# An antibody Fv at the active-site loop of thioredoxin

The starting design was an antibody Fv whose heavy and light loops closed around the active-site segment of thioredoxin from Drosophila navojoa.

Target: MVYTVTDTNDFKTQLTNAGDKLVVVDFFATWCGPCKMIAPKLEELAQQYSEKIVVIKVDVDECEDIAMEYNVSSMPTFLFIKNSAKLEEFAGANATKLAETIQKLI

Starting design: VH: EVQLVESGGGLVRPGRSLRLSCTVSGFTFSKGLMSWVRQAPGKGLEWISFIRTLKKIGTKEYAASVKGRFTISRDDSKNIAYLQMNSLKTEDTAVYYCTRSYSDDDSREFYLPMAVWGQGTTVTVSS VL: DIQMTQSPSSLSASVGDRVTITCRTSQDIYKFLAWYQQKPGKAPKLLIFDASKRHTGVPSRFSGSGSGTVFTLTISSLQPEDFAAYYCQQSFYVRSTFGQGTRLEIK

Modelled complex:
């Protein structure tokens, strides 16, 4: 299941609650066509790897402070975190790279 | 029921400015996109601008034909979106519609289709 | 910006006819295409979004199809109220664009 965070405190809580799982963060915007295009694949991956990953979404307009903290400048941007430490990030709606990066980091 | 009402149109000379208003009723203003779309006499539709409607300043974008001259903004306390049009040209003559985008599907996360339209306000730019 | 070209620019048809309008795009927009109907002196009305999904309240005689760069709007049996202008619109790219329109007139 993919969860959309409500604010910075919620974001931090999700990172803490993930434990040792890989956290996949999707920075998106409601006006972003490529974000809409990749959303079904993100849901599929969240289900496929549900025991090993936590998938959360950040609306860059609603959570501008989180987007600024991670220097997000284009959407979608995917951020990969484990134990509250950033492992990787990339921008763009690349479903193959998204799946491969998840497989690499779990 | 969601309603959009544009106002502020009129006759102006080239080089002058005009501010259009779009008043939104029937729902909370803070969710969705507000857009402006214009239609010159006898011509098709041209997207002009959008603004994400949030308590904070949301993203704004503009068509190349108006960027640098037009500014979209909003007043969330009044449920009004604005289009400030500076340095008006004769080719800006059109009916200006405000529109609201929100998702019709269960995702509720993407506001792409323009589901609600006002009736338009006419701007005529001539010498 | 993405160029959107509709064909035909105008057509005449009779009540009961089947009509197809085509929208071609200069770049791949996947399925992020909408269709609008506009009657004279009125604001546009959303018909179809995501290429093929009917907006709430739109009669089933309206259908959309296509993906990529070619899309169609079909009206399976024209009614008197369907004589109007029709516009396609892409929303995949941030700067949205509309087709030039198709005017559907009564024969």
């Amino acid at each position: 299941m993919v969860y959309t965070v409500t604010d910075t405190n919620d974001f931090k809580t999700q990172l803490t609650n993930a434990g040792d799982k890989l956290v996949v963060v999707d920075f998106f915007a409601t006006w972003c066509g490529p974000c809409k295009m990749i959303a079904p694949k993100l849901e599929e991956l969240a289900q496929q790897y549900s025991e090993k990953i936590v998938v959360i979404k950040v609306d860059v307009d609603e959570c501008e402070d989180i987007a600024m903290e991670y220097n997000v400048s284009s959407m979608p941007t995917f951020l990969f975190i484990k134990n509250s430490a950033k492992l990787e990030e990339f921008a763009g709606a690349n479903a193959t790279k998204l799946a491969e990066t998840i497989q690499k980091l779990i | 029921e969601v309603q959009l009402v544009e106002s502020g149109g009129g006759l102006v000379r080239p080089g002058r400015s005009l501010r259009l208003s779009c008043t939104v009723s029937g729902f909370t203003f803070s969710k969705g996109l507000m857009s402006w779309v214009r239609q010159a006499p006898g011509k098709g539709l041209e997207w002009i601008s959008f603004i994400r409607t949030l308590k904070k300043i949301g993203t704004k974008e503009y068509a190349a034909s108006v960027k640098g001259r037009f500014t979209i903004s909003r007043d969330d306390s009044k449920n009004i979106a604005y289009l400030q049009m500076n340095s008006l040209k004769t080719e800006d003559t059109a009916v200006y519609y405000c529109t609201r985008s929100y998702s019709d599907d269960d995702s509720r996360e993407f506001y792409l289709p323009m589901a609600v339209w006002g009736q338009g306000t006419t701007v005529t730019v001539s010498s | 910006d993405i160029q959107m070209t509709q064909s035909p620019s105008s057509l005449s048809a009779s009540v009961g006819d089947r009509v197809t309008i085509t929208c071609r795009t200069s770049q791949d927009i996947y399925k992020f295409l909408a269709w609008y109907q506009q009657k004279p002196g009125k604001a546009p009305k959303l018909l179809i979004f995501d290429a093929s999904k009917r907006h709430t309240g739109v009669p089933s005689r309206f259908s959309g199809s296509g993906s990529g760069t070619v899309f169609t709007l079909t009206i399976s049996s024209l009614q008197p109220e369907d004589f109007a202008a029709y516009y396609c619109q892409q929303s995949f790219y941030v700067r949205s664009t509309f087709g030039q329109g198709t005017r559907l007139e009564i024969k």

Numbering runs sequentially along each chain, without an antibody scheme. Binder residues are labelled heavy or light, and all others belong to the target. All structures and binding changes here were computed, and none was confirmed by measurement.

Heavy L33, F50, T59 and L112 gathered around W31, together with light V94. Heavy R52 faced the acidic patch of D59, D61 and E62, while heavy F110 lay against F28, T30, C35, K36 and A39. Light Y30, F32 and F92 covered the helix beginning at G33. Each step was made on the baseline, meaning the best design up to that point.

## CDR-H2 and the light-chain aromatics

The run began with heavy T53→S, at a residue with no persistent target contact. The predicted verdict was sharply reduced binding, and the variant could not be placed with confidence. Serine lacks threonine's methyl group, which may have mattered to the loop in this setting, but the contacts offered no explanation.

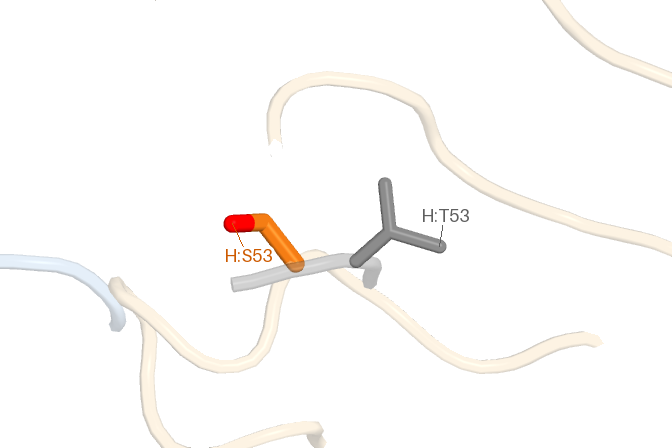
Heavy T53→S with no target residue close enough to draw; in the close-ups, old side chains are gray, new ones orange and target residues blue. Each close-up shows one of several predicted models, with close polar atoms joined by dashes; the discussion ignores those that don't recur across predictions.

The next step paired heavy K56→E with light F92→Y. The lysine had no stable contact, whereas the phenylalanine rested on G33, P34 and M37. The model gave severely impaired binding and no reliable pose. A hydroxyl may have suited that nonpolar patch poorly, or a new negative charge may have been unwelcome near the target's acids.

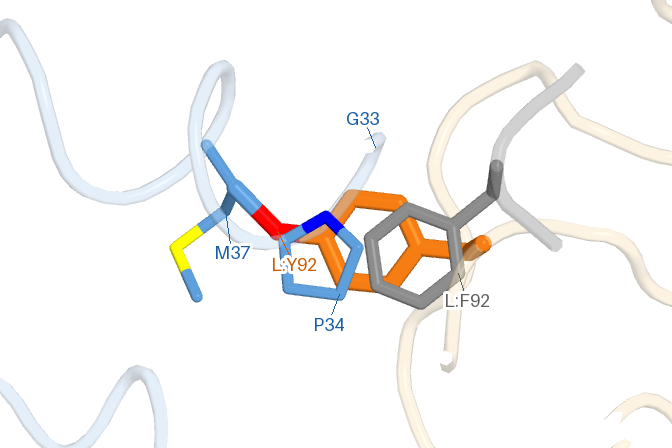
Light F92→Y beside G33, P34 and M37.

Heavy G32→S and heavy R52→K came next. The glycine made no steady contact, while the arginine hydrogen-bonded to T30 and formed salt bridges with D59, D61 and E62. The predicted affinity exceeded that of the baseline, and both swaps were carried forward.

Heavy S32 stayed off the target, and heavy K52 kept only the salt bridge to D61. The pose shifted, however. Heavy F110 gained a backbone hydrogen bond to T30 and contact with W31, and light F92 formed a backbone-to-backbone hydrogen bond with G33. Heavy F50 and T59 left W31, and heavy T59 lost its hydrogen bond to D61. The new seating probably outweighed those losses, though neither swap could be credited alone.

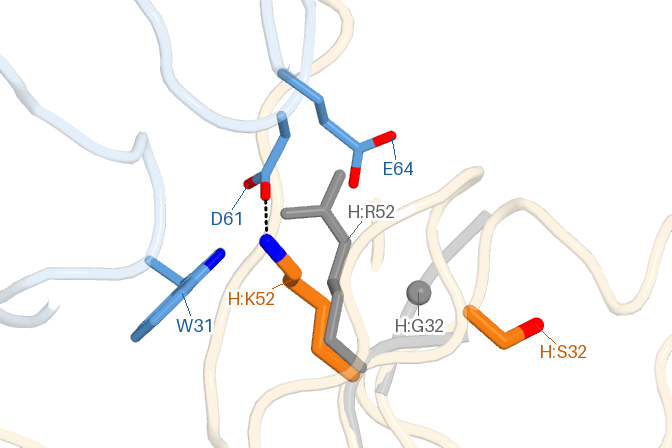
Heavy R52→K and heavy G32→S, superposed near W31, D61 and E64.

Heavy K55→A was then combined with light F32→D. The lysine only grazed E64, and the phenylalanine leaned on K36. In terms of predicted binding, this was a long step backward, with no dependable pose. Although aspartate might seem a natural partner for K36, it could not supply a ring's broad surface against the lysine's aliphatic stem. Removing a positive charge near E64 may also have hurt.

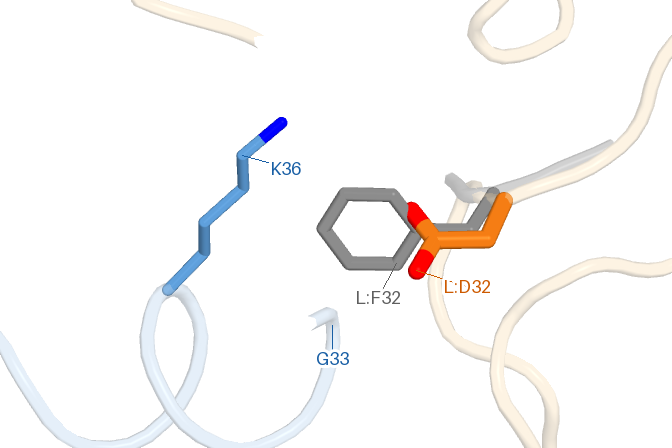
Light F32→D beside G33 and K36.

The following step made heavy I57→K and heavy R108→K. The isoleucine lay against E64 and M68, with a backbone hydrogen bond to E64, and the arginine formed a salt bridge with E62. The computed call was that binding was far down, and the pose was uncertain. Plausibly, a charge fitted badly beside M68, or the shorter lysine reached E62 less well.

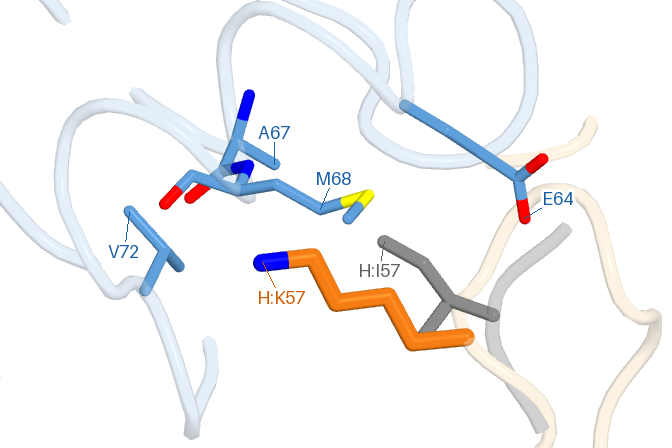
Heavy I57→K near E64, A67, M68 and V72.

Heavy G58→I was tried alone, at a glycine with no lasting target contact. The predicted verdict was improved binding, and this variant became the baseline. The isoleucine made no steady contact either, so direct packing did not explain the gain. A branched residue restricts the backbone much more than glycine does, and it may have steadied CDR-H2.

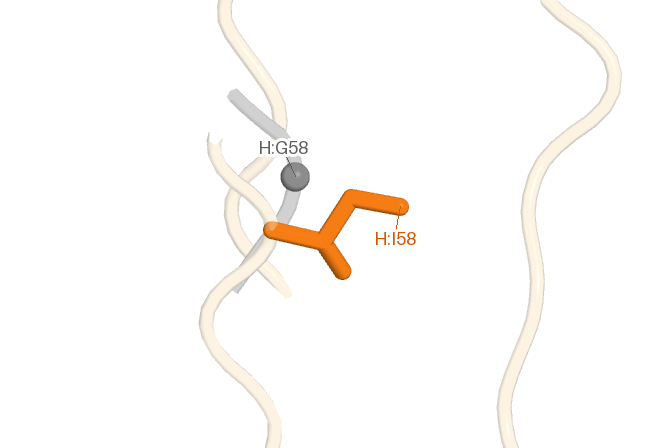
Heavy G58→I, with no target residue close enough to draw.

Heavy I57→L came with light Y93→G. The isoleucine now touched E64, A67 and M68 and retained its backbone hydrogen bond, while the tyrosine rested on P34. The model reported impaired binding. Leucine kept the hydrogen bond but lay against V60 and E64, leaving A67 and M68, and glycine gave up P34. Heavy T59 regained W31 as light V94 lost it. Reduced nonpolar coverage on either side could have accounted for the decline.

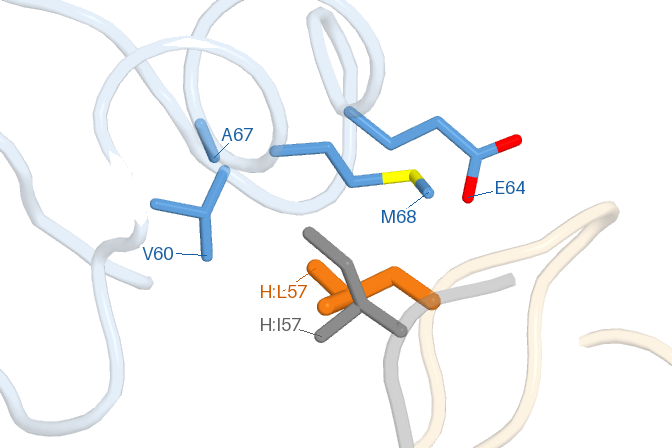
Heavy I57→L among V60, E64, A67 and M68.

## Around W31 and its charged neighbours

Heavy K52→V and heavy E109→K were made together. The lysine lay along W31 and paired with D61, and the glutamate touched T30 and paired with K36. The predicted affinity trailed the baseline by a wide margin. Valine still reached W31, but the new lysine only brushed T30, and both salt bridges were gone. Losing charge complementarity on both sides of the tryptophan was the likely cost.

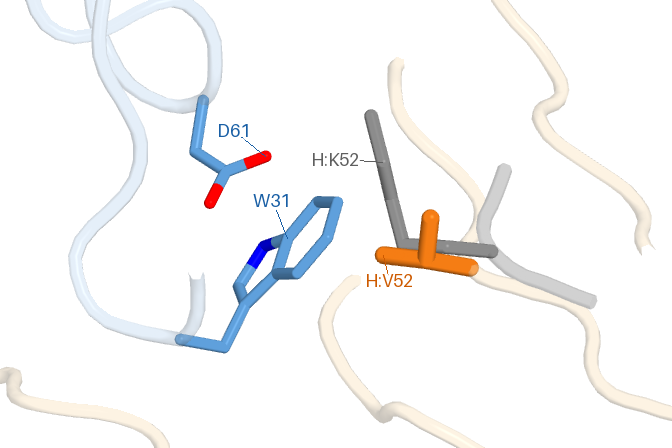
Heavy K52→V beside W31 and D61.

Light F92→L and light V94→W altered CDR-L3. The phenylalanine covered G33, P34 and M37 and bonded to the G33 backbone, while the valine touched W31. For predicted binding this was a large setback, and no convincing pose emerged. Both replacements were hydrophobic, which pointed to shape: leucine lacks a flat face, and tryptophan may have been too bulky beside W31.

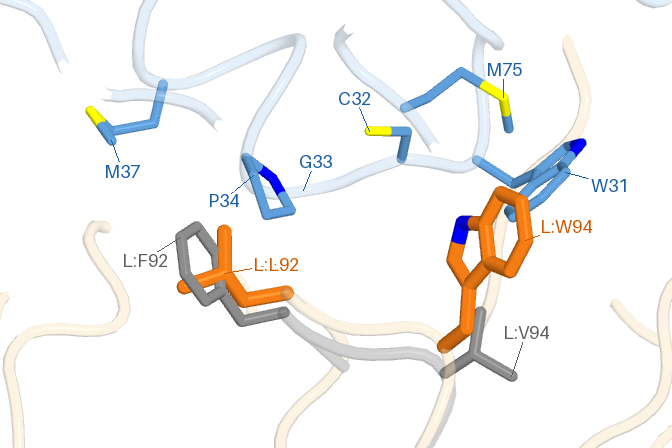
Light F92→L and light V94→W near W31, C32, G33, P34, M37 and M75.

Next were heavy L33→P and heavy Y111→R. The leucine pressed on W31, and the tyrosine only skimmed W31 and K36. The computed call had binding steeply down. Proline made no steady contact, arginine brought a like charge close to K36, and heavy K52 lost its salt bridge to D61. Lost packing, a distorted backbone and repulsion could each have contributed.

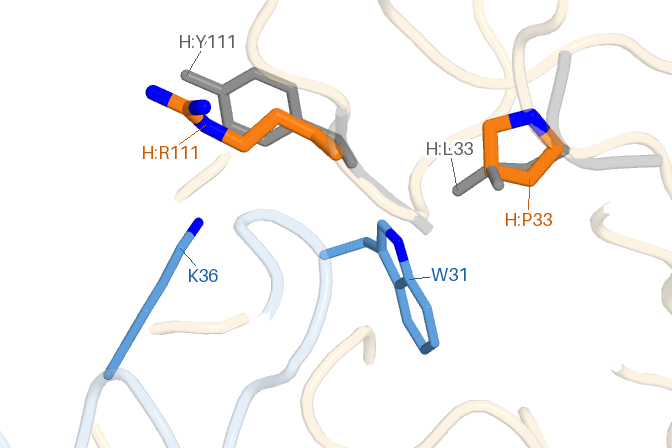
Heavy Y111→R and heavy L33→P near W31 and K36.

Heavy E109→R was paired with heavy L112→H. The glutamate touched T30 and bridged to K36, and the leucine sat against W31. The predicted verdict was greatly reduced binding, without a trustworthy pose. I would suspect both the charge reversal at the partner of K36 and the more polar side chain beside W31.

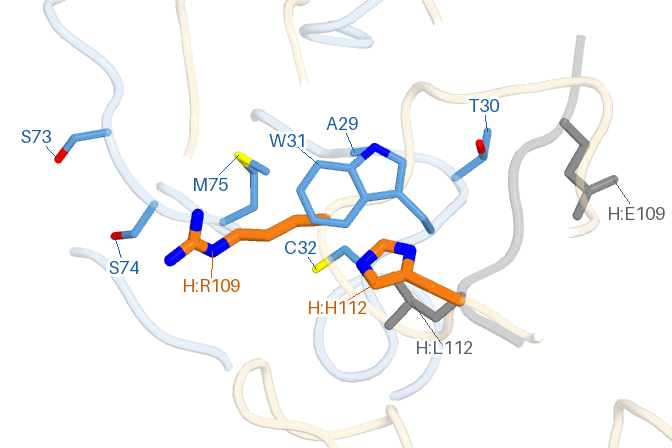
Heavy E109→R and heavy L112→H near T30, W31, C32 and the S73 to M75 segment.

Heavy E109→K then returned by itself, again replacing the glutamate that met T30 and K36. The model showed impaired binding, though less severely than when heavy K52→V accompanied it. The lysine kept T30 and found salt bridges with D59 and E62. However, heavy R108 lost E62, and heavy F110 lost both its packing and its backbone hydrogen bond with W31. The new ion pairs apparently came at the expense of a better arrangement of CDR-H3. The comparison also suggested that heavy K52→V had done harm of its own.

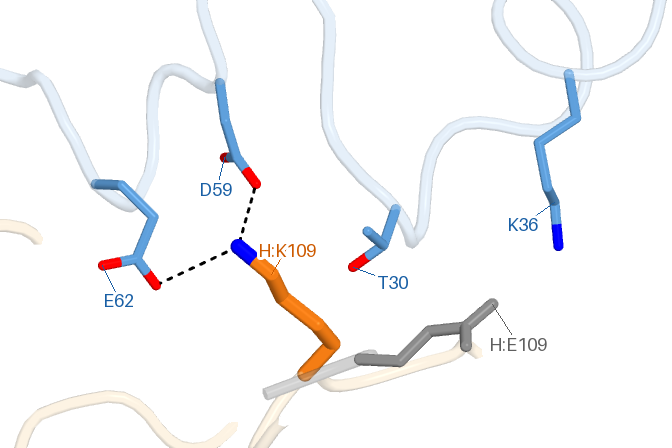
Heavy E109→K among T30, K36, D59 and E62.

## The two flanking helices and the CDR-H3 edge

Heavy L54→I was combined with light V94→A. The leucine touched D61 and E64, and the valine touched W31. The predicted affinity fell short of the baseline. Isoleucine kept those contacts and added V60, but alanine no longer reached W31, and heavy I57 lost its backbone hydrogen bond to E64. The extra contact seemingly failed to repay the losses.

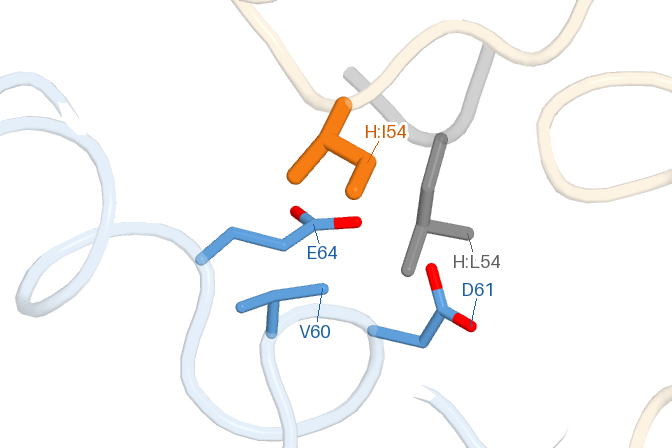
Heavy L54→I beside V60, D61 and E64.

Light Y30→F and light F92→N both involved neighbours of M37. The tyrosine rested on it, and the phenylalanine spanned it along with G33 and P34. In terms of predicted binding, the pair was a major step backward and left the pose unresolved. A small amide on a nonpolar patch seemed the likelier cause, although the missing tyrosine hydroxyl could not be excluded.

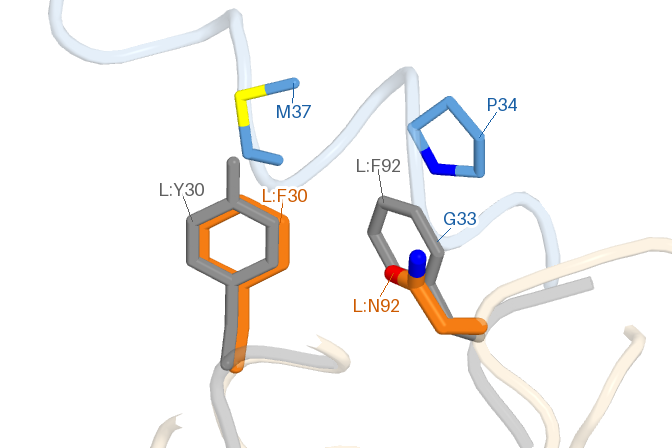
Light F92→N and light Y30→F beside G33, P34 and M37.

Heavy K56→N came with light F92→H. The lysine by now lay against M68, and the phenylalanine still covered G33, P34 and M37. The computed call put binding far down, with no credible pose. Histidine kept a ring, but a smaller and more polar one, and asparagine lacked lysine's long aliphatic stem. Either could have weakened nonpolar packing.

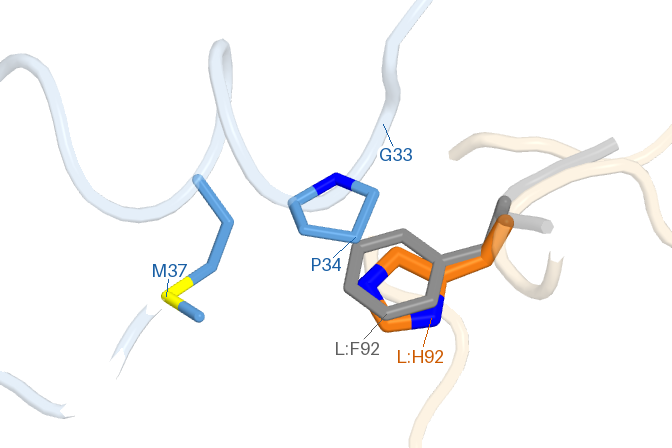
Light F92→H beside G33, P34 and M37.

Heavy T53→S was tried again, now with heavy K56→L. The threonine still had no regular contact, and the lysine touched M68. The predicted verdict was improved binding, and both swaps joined the baseline.

Serine hydrogen-bonded to E64, and leucine settled against V60, E64, A67 and M68. Heavy I58 reached V60 and V72, and heavy F50 returned to W31. In exchange, heavy L54 left D61, and heavy I57 lost its packing and hydrogen bond with E64. CDR-H2 appeared to have rearranged to cover the hydrophobic surface better. Since the same serine had fared badly in the starting design, its effect probably depended on its neighbours, and the gain could not be assigned to either swap.

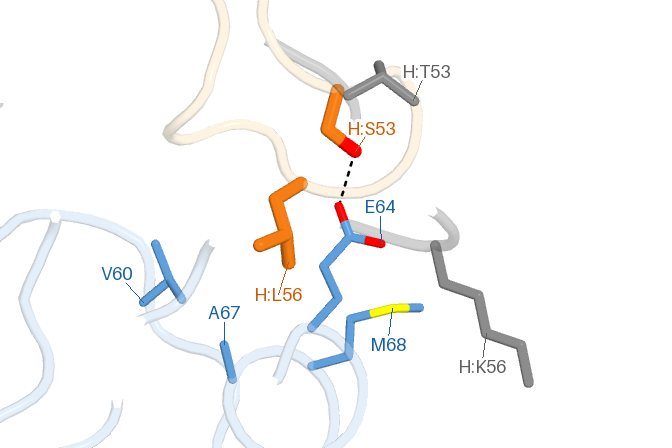
Heavy K56→L and heavy T53→S, superposed near V60, E64, A67 and M68.

Heavy Y111→N replaced a ring that made only glancing contact with W31 and K36. The model returned badly impaired binding. Asparagine just brushed T30 and W31, while the salt bridges from heavy R108 to E62 and heavy E109 to K36 disappeared, as did the backbone hydrogen bond between heavy F110 and W31. The tyrosine had probably been supporting the loop that presented those residues.

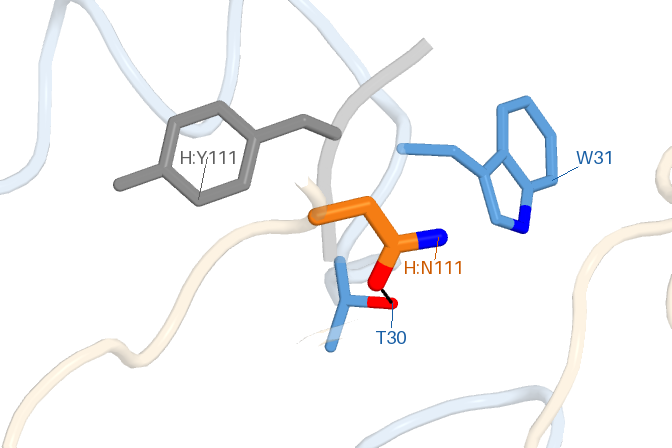
Heavy Y111→N, superposed near T30 and W31.

## The interface as a whole

The best design carried heavy G32→S, R52→K, T53→S, K56→L and G58→I, with the light chain unchanged. It was predicted to bind far better than the start, with a confidently modelled interface.

Final design: VH: EVQLVESGGGLVRPGRSLRLSCTVSGFTFSKSLMSWVRQAPGKGLEWISFIKSLKLIITKEYAASVKGRFTISRDDSKNIAYLQMNSLKTEDTAVYYCTRSYSDDDSREFYLPMAVWGQGTTVTVSS VL: DIQMTQSPSSLSASVGDRVTITCRTSQDIYKFLAWYQQKPGKAPKLLIFDASKRHTGVPSRFSGSGSGTVFTLTISSLQPEDFAAYYCQQSFYVRSTFGQGTRLEIK

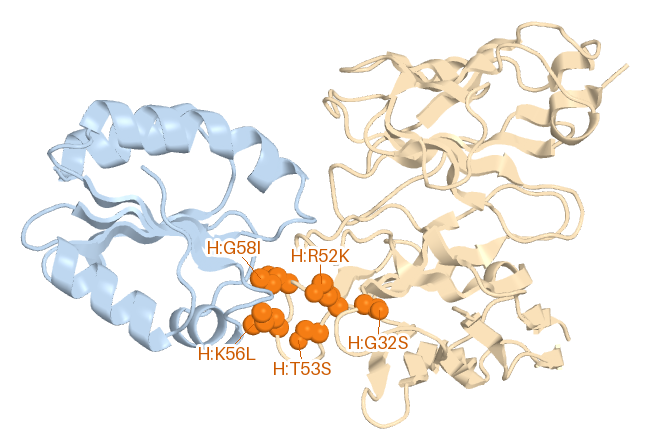
The final complex, with the target pale blue, the binder pale orange and side chains that differ from the start as orange spheres.

The predictions favored enclosing W31 with heavy L33, F50, T59, F110 and L112 and light V94, backed by main-chain hydrogen bonds from heavy F110 to T30 and W31 and from light F92 to G33. Along the G33 to M37 helix, they favored aromatics at light 30, 32, 92 and 93. Every variant replacing light F92 fared much worse, although each carried another swap too.

On the opposite side, the favored design placed hydrophobic heavy L56 against V60, A67 and M68, and heavy I58 against V60 and V72 through M75, with heavy S53 hydrogen-bonding to E64. Its charges were matched to particular partners: heavy K52 to D61, heavy K55 to E64, heavy R108 to E62 and heavy E109 to K36.

The predictions argued against a positive charge at heavy 109, against small or polar substitutes in the nonpolar patches, and against replacing heavy Y111 merely because it made so little contact with the target.